# A helical minibinder against a probable glycine cleavage system H protein

Target, from a Candidatus Bathyarchaeota archaeon: MSEKYILREGFYYIPDHTWVEVLPDGTVRVGITDYAQKMLKTVRRVRLENVGTEVSQYEPFGVIESTKATSDLIAPVSGIIKQVNERVLKQPSLVNVDPYGAGWLVIIQPTKWDEEKDELLTAEEYSQYQQ

Starting binder, 69 residues: ELSERELILLILRRKIARLQAAPRFFRRASRRFGGDNRFFRRFRRRLLFGYRPERRRYVRIFKRYVRRR

Predicted starting complex, target first:
């Protein structure tokens, strides 16, 4: 019996298991997928770069520590971090309980969106990538 | 038994996964050898740029094959 992992239609993804939600103001909200949180098991700690930090596509924007592993959190697009989820810093288990909602991590103002958006996977493409 | 499409997607998935691992290796090596070493930062940047065009190429091919029926 194969396991099913939740995906959000309309979100975008990268092979490094972060998701991208495009917001009405043109910024993007970023978190890790249901698959990723299940592979990590219980998340114990999340550390994020500060607001104002510039990140490049595929570079880390933070670190996530779980009972199983410590992993880099990989930026899906280049940009400037505009907001971090303070709730997740205080309650890391939100990443497990609600990875696509309350478990969001950062909001990024993209700086190279037109160049980078074509590298993002749709939900169907990501589902084919992961299994 | 895998179809031709399924086999090609499997091969592309494996290639993309390998390309994402290289920057992770250099990040770990940089931390082990004292962090902010100018040589490691320059070397890592050069390798990352070299892997990004190849990763982009295979991701685009992968997306094309997912769209095929």
């Amino acid at each position: 019996m194969s396991e099913k992992y939740i995906l959000r239609e309309g979100f975008y993804y990268i092979p490094d298991h972060t998701w991208v939600e495009v917001l009405p103001d043109g910024t993007v909200r970023v978190g890790i997928t249901d698959y990723a949180q299940k592979m990590l098991k219980t998340v114990r700690r999340v550390r994020l770069e500060n607001v104002g930090t510039e990140v490049s596509q595929y570079e880390p924007f933070g670190v996530i520590e779980s009972t199983k592993a410590t992993s880099d959190l990989i930026a899906p697009v280049s940009g400037i971090i505009k907001q971090v989820n303070e709730r997740v810093l205080k309650q890391p288990s939100l990443v497990n309980v609600d990875p696509y909602g309350a478990g969001w991590l950062v909001i990024i103002q993209p700086t190279k969106w037109d160049e980078e958006k074509d590298e993002l996977l749709t939900a169907e493409e990501y589902s084919q990538y992961q299994q | 038994e895998l179809s031709e499409r399924e086999l090609i997607l499997l091969i592309l998935r494996r290639k993309i996964a390998r390309l994402q691992a290289a920057p992770r290796f250099f990040r770990r090596a940089s931390r082990r050898f004292g962090g902010d070493n100018r040589f490691f930062r320059r070397f890592r940047r050069r390798l990352l740029f070299g892997y990004r065009p190849e990763r982009r190429r295979y991701v685009r091919i992968f997306k094309r094959y997912v769209r095929r029926r």

## The site

The site combines acidic side chains with exposed rings. The binder's first helix lies against target Pro15 and Tyr129 and reaches Pro60 and Asp72. Its second helix runs past target Glu59, Tyr58 and Asp16 to the stretch from Glu116 to Tyr129. All structures and outcomes here come from computational prediction, and real binding may differ.

Each variant carries replacements in the binder and is compared with the template, the best design so far.

## Contacts along both helices

With methionine in place of Arg55 and tyrosine in place of Arg56, the predicted effect is strongly negative. In the template, Arg55 forms a salt bridge with target Asp16 and touches Tyr58, while Arg56 rests against target Glu119. The variant has no reliable placement, so the effect of removing either positive charge cannot be traced.

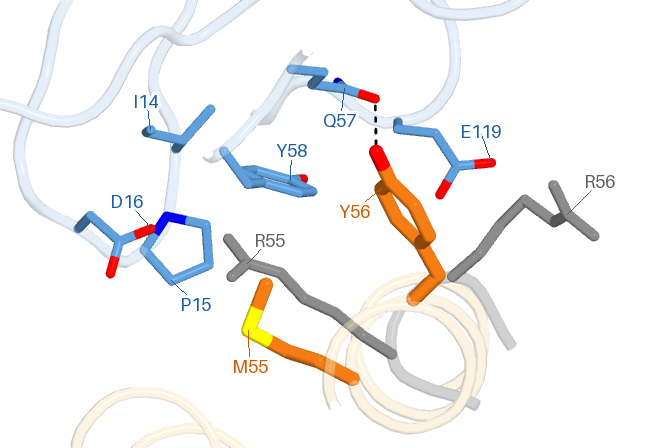
Methionine and tyrosine in place of Arg55 and Arg56 near target Asp16, Tyr58 and Glu119, with old side chains gray, new ones orange and target residues blue. Only one of the repeated predictions is pictured each time, with dashes for its possible hydrogen bonds; only those that persist from model to model count as bonds in the text.

Asparagine in place of Ile16, with alanine in place of Val66, gives a much poorer predicted binder. Ile16 lies against target Pro15 and Tyr129, and Val66 against target Glu124, Glu125 and Gln128. A polar amide and a lone methyl group probably cover these surfaces less well, and the model finds no convincing complex.

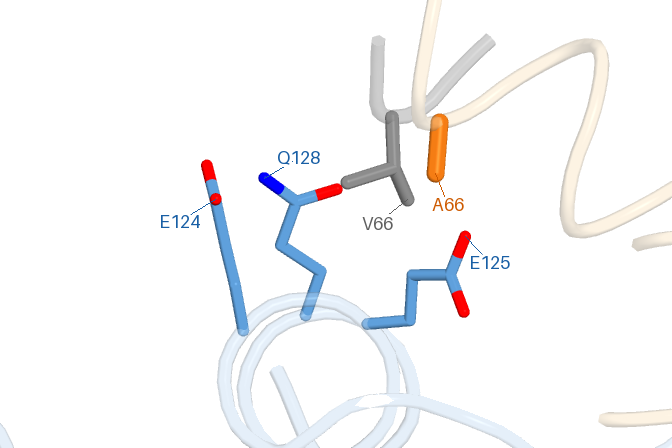
Alanine in place of Val66, with target Glu124, Glu125 and Gln128.

The modelled interaction gets far weaker with aspartate in place of both Arg31 and Arg55 and asparagine in place of Val66. Arg31 grazes target Asp72 and Arg55 pairs with target Asp16, so both charge reversals could set acid against acid. Val66's nonpolar side chain also goes, and the binder's position becomes uncertain.

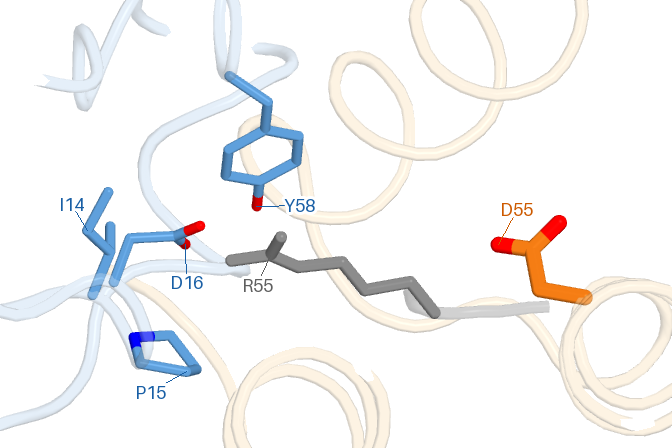
Aspartate in place of Arg55, overlaid on the template's pose near target Asp16 and Tyr58.

## The second helix and its surroundings

Aspartate in place of Phe49, phenylalanine in place of Tyr58 and tryptophan in place of Tyr65 make a better predicted binder. None of these binder positions holds a steady contact before or after. Elsewhere, binder Arg44 settles against target Glu59 and Pro60, Arg27 leaves Pro60, and binder Asp36 comes near the like-charged target Glu49. These mixed changes do not clearly explain the gain. All three replacements enter the template.

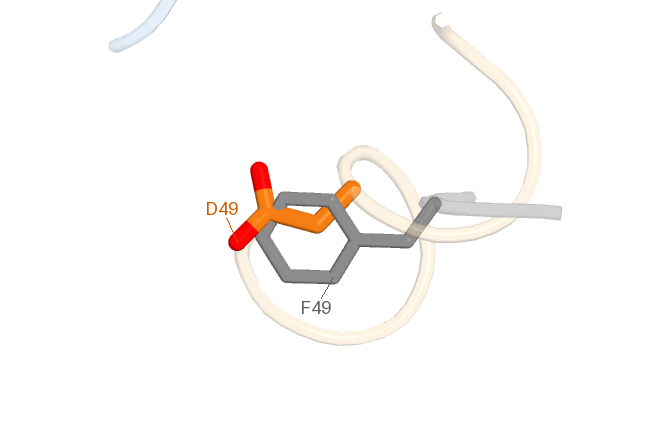
Aspartate in place of Phe49, with no target residue close enough to be drawn.

For lysine in place of Arg44 and histidine in place of Phe62, the predicted effect is large and negative. Lys44 forms its salt bridge with target Asp72, where the arginine used Glu59, and binder Arg27 stops resting on Asp72. His62 still touches target Gln128 and Tyr129 and adds a hydrogen bond to the Glu125 backbone. The rearranged charges or the smaller, more polar ring could be responsible.

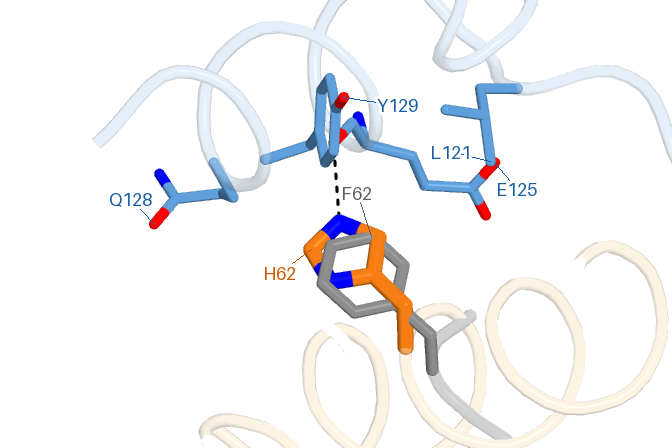
Histidine in place of Phe62, with target Glu125, Gln128 and Tyr129.

Glutamine in place of Arg56, glutamate in place of Lys63 and leucine in place of Arg67 weaken the modelled interaction sharply. In the template, Arg56 pairs with target Glu119, and Lys63 and Arg67 with target Glu125. Lys63 also donates hydrogen bonds to the target backbone at Asp118 and Leu120, which glutamate cannot do. No dependable pose remains, plausibly because this acidic patch loses its positive partners and faces another acid.

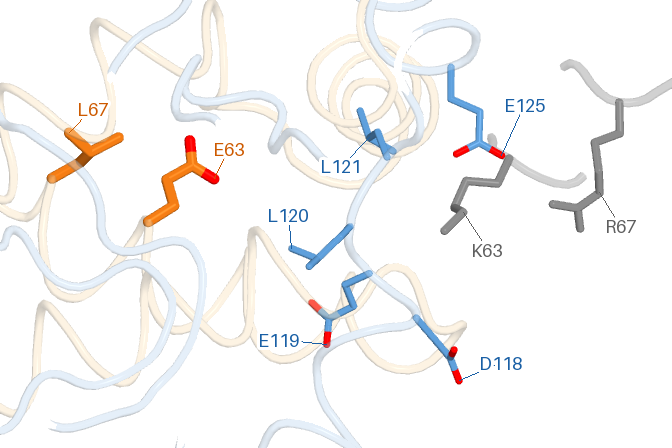
Glutamate and leucine in place of Lys63 and Arg67, overlaid on the template's pose near target Asp118, Leu120 and Glu125.

## Around target Asp16, Tyr58 and Glu59

A variant with arginine in place of Gln20, asparagine in place of Arg45 and leucine in place of Arg52 is a far poorer predicted binder. Arg20 exchanges a hydrogen bond to target Asp16 for a salt bridge. Asn45, however, keeps none of the arginine's links to target Glu54, Ser56 and Glu59. Leu52 still touches target Tyr58 but cannot hydrogen-bond to the Gln57 backbone. These losses may outweigh both the salt bridge and new contacts between the first helix and target Gln128 and Tyr129.

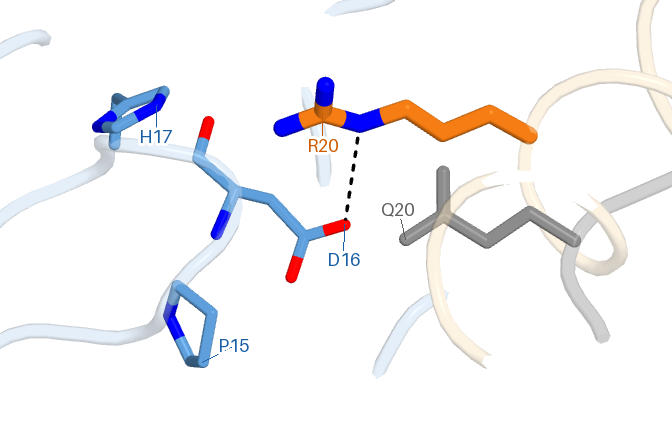
Arginine in place of Gln20 near target Pro15 and Asp16, with the old binder overlaid on the new pose.

Tyrosine in place of Arg45 and glutamine in place of Arg55 have a strongly negative predicted effect. The arginines pair with target Glu59 and Asp16, respectively, and neither neutral side chain can form a salt bridge. The model cannot place this variant with confidence. Both losses at position 45 suggest that arginine suits it, although neither isolates it.

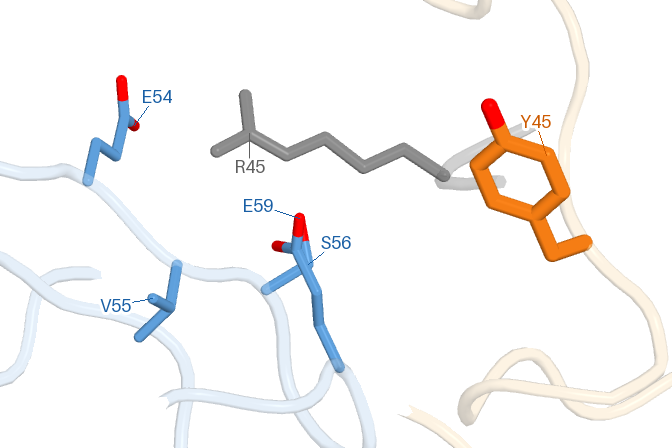
Tyrosine in place of Arg45, overlaid on the template's pose near target Glu54, Ser56 and Glu59.

The modelled interaction gets weaker with alanine in place of Gly35, arginine in place of Leu48 and methionine in place of Arg55. Loop position 35 makes no lasting contact in either form. Arg48 touches target Glu59 but gives up leucine's contact with Tyr58. Met55 stays against target Pro15 and Tyr58 without the salt bridge to Asp16. Poorer coverage of the Tyr58 ring from position 48 is one possible cause, though binder Tyr51 now reaches it.

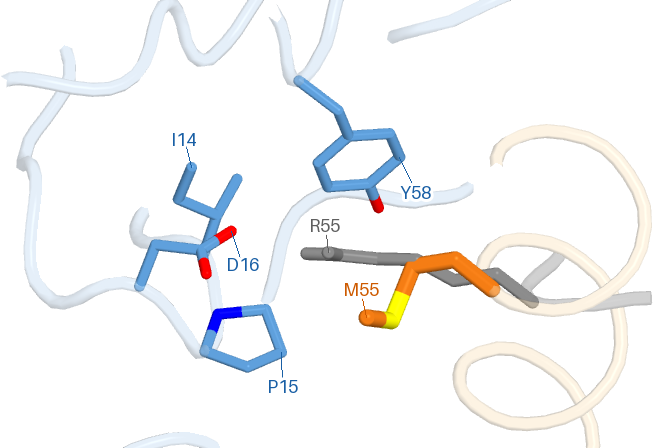
Methionine in place of Arg55, with target Pro15, Asp16 and Tyr58.

Histidine in place of Leu48, together with asparagine in place of Arg60, yields a poorer predicted binder. The pose shifts, and His48 lies against target Pro60 and Ile74 and hydrogen-bonds to Asp72, where leucine met Tyr58 and Glu59. Asn60 loses a marginal contact with target Asp118, and binder Ile16 leaves target Tyr129. The new contacts apparently do not make up for the old arrangement.

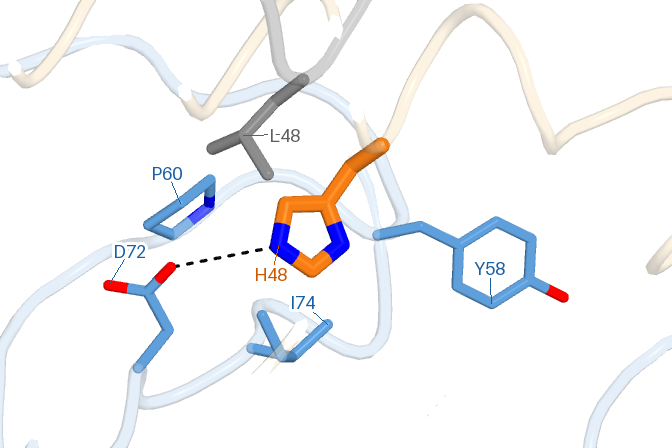
Histidine in place of Leu48 near target Tyr58, Pro60, Asp72 and Ile74, with the old binder overlaid on the new pose.

With isoleucine in place of Arg13, histidine in place of Arg41 and methionine in place of Arg55, the modelled interaction gets much weaker. Arg13 hydrogen-bonds to the target backbone at Gln128, Tyr129 and Gln131, whereas Ile13 has no steady contact. His41 loses only glancing contacts, and Met55 again keeps target Pro15 and Tyr58 without the salt bridge. The binder shifts and its Ile16 leaves target Pro15 and Tyr129, suggesting that Arg13 helps anchor the first helix.

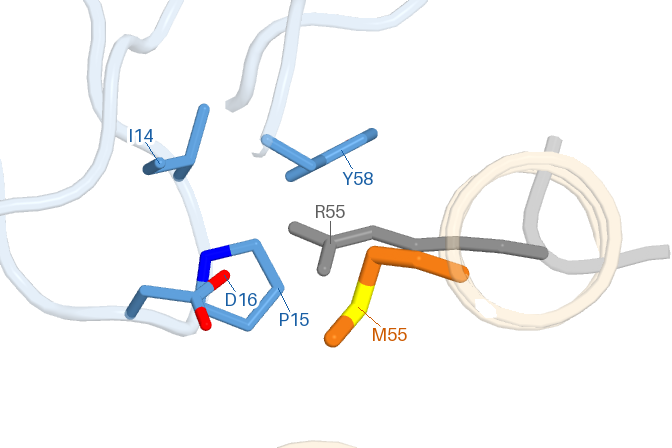
Methionine in place of Arg55, beside target Ile14, Pro15, Asp16 and Tyr58.

The predicted effect of threonine in place of Ser3 and methionine in place of Arg55 is positive. Position 3 has no stable target contact either way. Met55 lies against target Tyr58 alone, a reasonable partner for its flexible, nonpolar side chain. Binder Tyr51 joins it there, Arg27 regains target Pro60, and Arg31 pairs with target Asp72. The salt bridge to target Asp16 thus appears dispensable in this setting. Both replacements are carried forward.

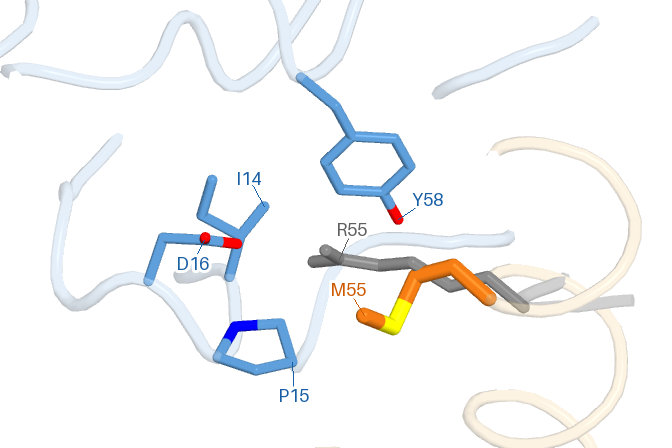
Target Pro15, Asp16 and Tyr58 around methionine in place of Arg55.

## The middle and end of the second helix

Leucine in place of Ala29, arginine in place of Leu48 and tyrosine in place of Arg56 produce a much poorer predicted binder. Ala29 has no regular target partner, but Leu48 covers target Tyr58. Arg56 hydrogen-bonds to target Gln57, pairs with Glu116 and touches Glu119. With no trustworthy pose, the fate of these contacts is unclear.

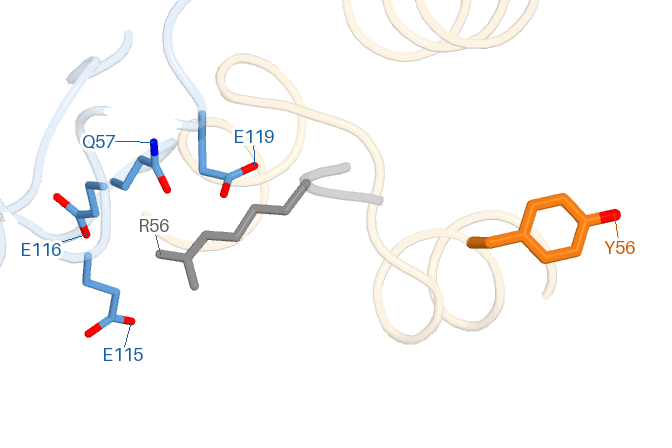
Tyrosine in place of Arg56, overlaid on the template's pose near target Gln57, Glu116 and Glu119.

Combining glutamate in place of Arg18 with arginine in place of Leu48 and tyrosine in place of Arg56 makes the modelled interaction far weaker. Arg18 has no steady target contact to lose, and again no clear pose emerges. This points toward the replacements shared with the previous variant.

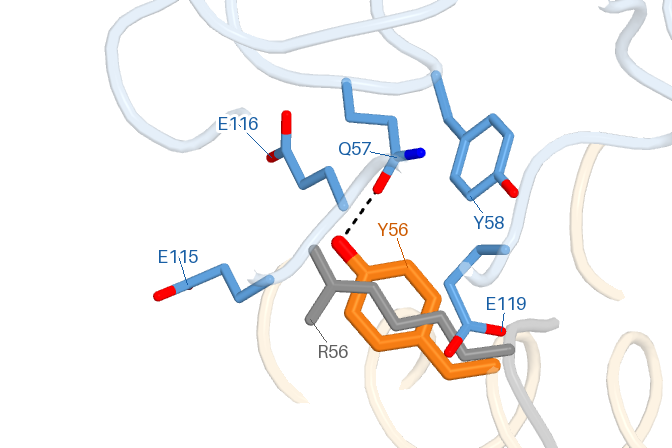
Tyrosine in place of Arg56, with target Gln57, Tyr58, Glu116 and Glu119.

Leucine in place of Tyr51, threonine in place of Phe62 and asparagine in place of Arg67 have a large negative predicted effect. Tyr51 rests on target Tyr58, Phe62 on target Gln128 and Tyr129, and Arg67 pairs with target Glu125. Removing both rings and the charge probably strips support from separate parts of the helix, and its placement becomes unreliable.

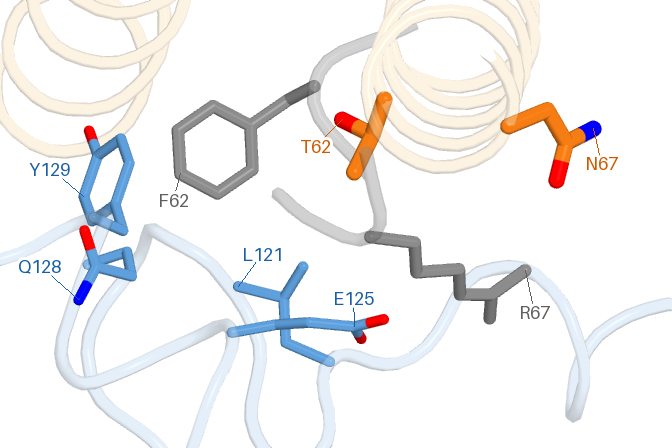
Threonine and asparagine in place of Phe62 and Arg67, overlaid on the template's pose near target Glu125, Gln128 and Tyr129.

A variant carrying only arginine in place of Leu48 and tyrosine in place of Arg56 is a far poorer predicted binder. It puts a charge where leucine meets target Tyr58 and removes the partner of target Glu116. The pair is enough to leave the pose unresolved, but their separate effects remain unknown.

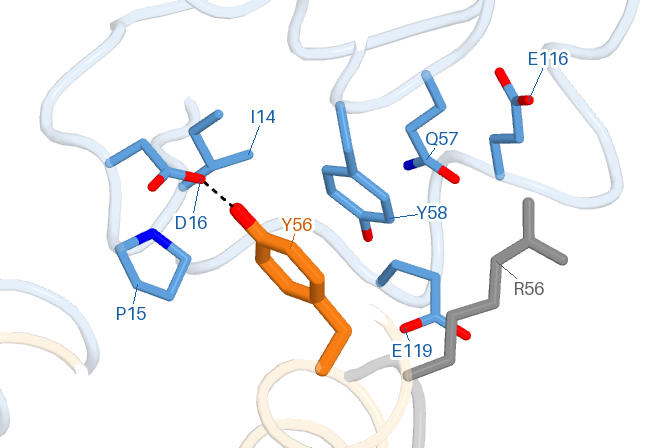
Tyrosine in place of Arg56, shown with target Asp16, Gln57, Tyr58 and Glu119.

With glutamate in place of both Arg18 and Phe25 and tyrosine in place of Arg56, the modelled interaction gets stronger. Positions 18 and 25 make no steady target contact before or after. Tyr56 gives up the salt bridge to target Glu116, keeps the hydrogen bond to Gln57, and lies against Gln57, Tyr58 and Glu119. Its ring and hydroxyl seem suited to this mixed surface.

All three replacements join the template. The retained Leu48 suggests that Arg48 harmed the recent Tyr56 variants. However, Glu25 is also new, and Met55 with Tyr56 fared badly in the starting design, so the value of Tyr56 may depend on its context.

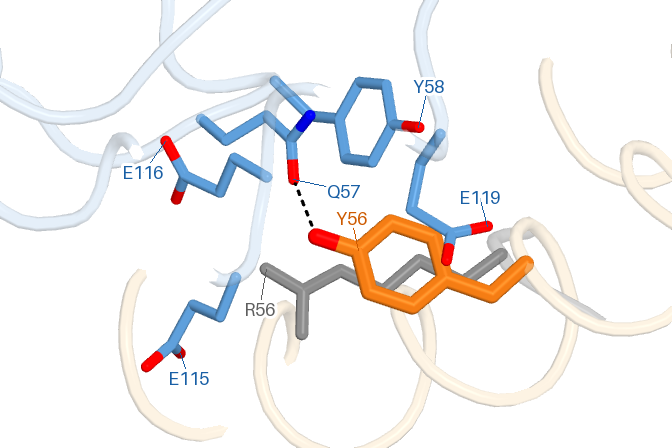
Target Gln57, Tyr58, Glu116 and Glu119 around tyrosine in place of Arg56.

Aspartate in place of Leu48, leucine in place of Phe62 and tyrosine in place of Lys63 give a strongly negative predicted effect. Asp48 would bring an acid close to target Glu59, and Leu62 offers no ring to target Tyr129. Tyr63 cannot reproduce lysine's salt bridge with target Glu125. Any of these could explain why the model settles on no firm pose.

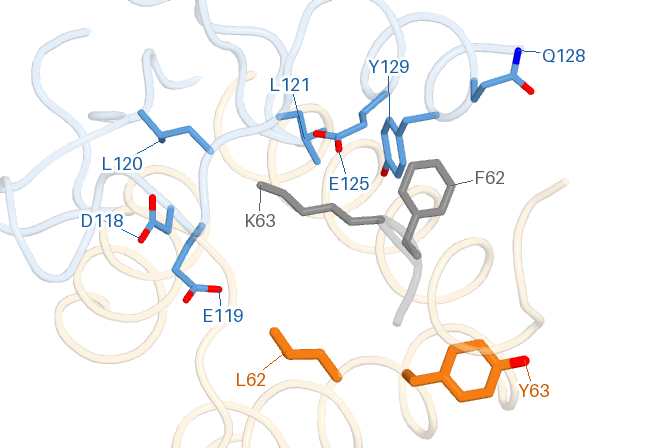
Leucine and tyrosine in place of Phe62 and Lys63, overlaid on the template's pose near target Leu120, Glu125 and Tyr129.

## The complete interface

The best design carries Thr3, Glu18, Glu25, Asp49, Met55, Tyr56, Phe58 and Trp65. It is a far better predicted binder than the start, with a confidently modelled interface. Of these replacements, only Met55 and Tyr56 make steady target contacts.

Final sequence: ELTERELILLILRRKIAELQAAPREFRRASRRFGGDNRFFRRFRRRLLDGYRPEMYRFVRIFKRWVRRR

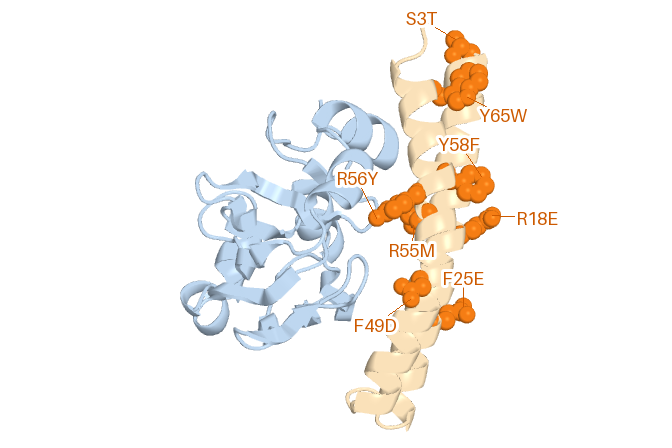
The final complex, with the target pale blue, the binder pale orange and side chains that differ from the start as orange spheres.

## What the target wants

The predictions favor positive side chains opposite most of the site's acids. Binder Arg27 and Arg31 meet target Asp72, while Arg41, Arg44 and Arg45 meet Glu59. Binder Arg60 pairs with target Glu119, and Lys63 and Arg67 with Glu125. Hydrogen-bond donors at binder positions 13, 20, 45, 52 and 63 also reach the target backbone.

The target's rings favor nonpolar or aromatic partners. Binder Leu48, Tyr51, Met55 and Tyr56 surround target Tyr58, while Ile16 and Phe62 cover target Tyr129, with Val66 nearby against Gln128.

Since replacements always come in groups, the cautions are inferences. The predictions disfavor acids facing the acidic patches, loss of the donors at binder positions 13, 45 and 63, polar or charged residues at 48, and smaller or more polar side chains at 16, 62 and 66. The added acids that are retained all sit at positions without steady target contact.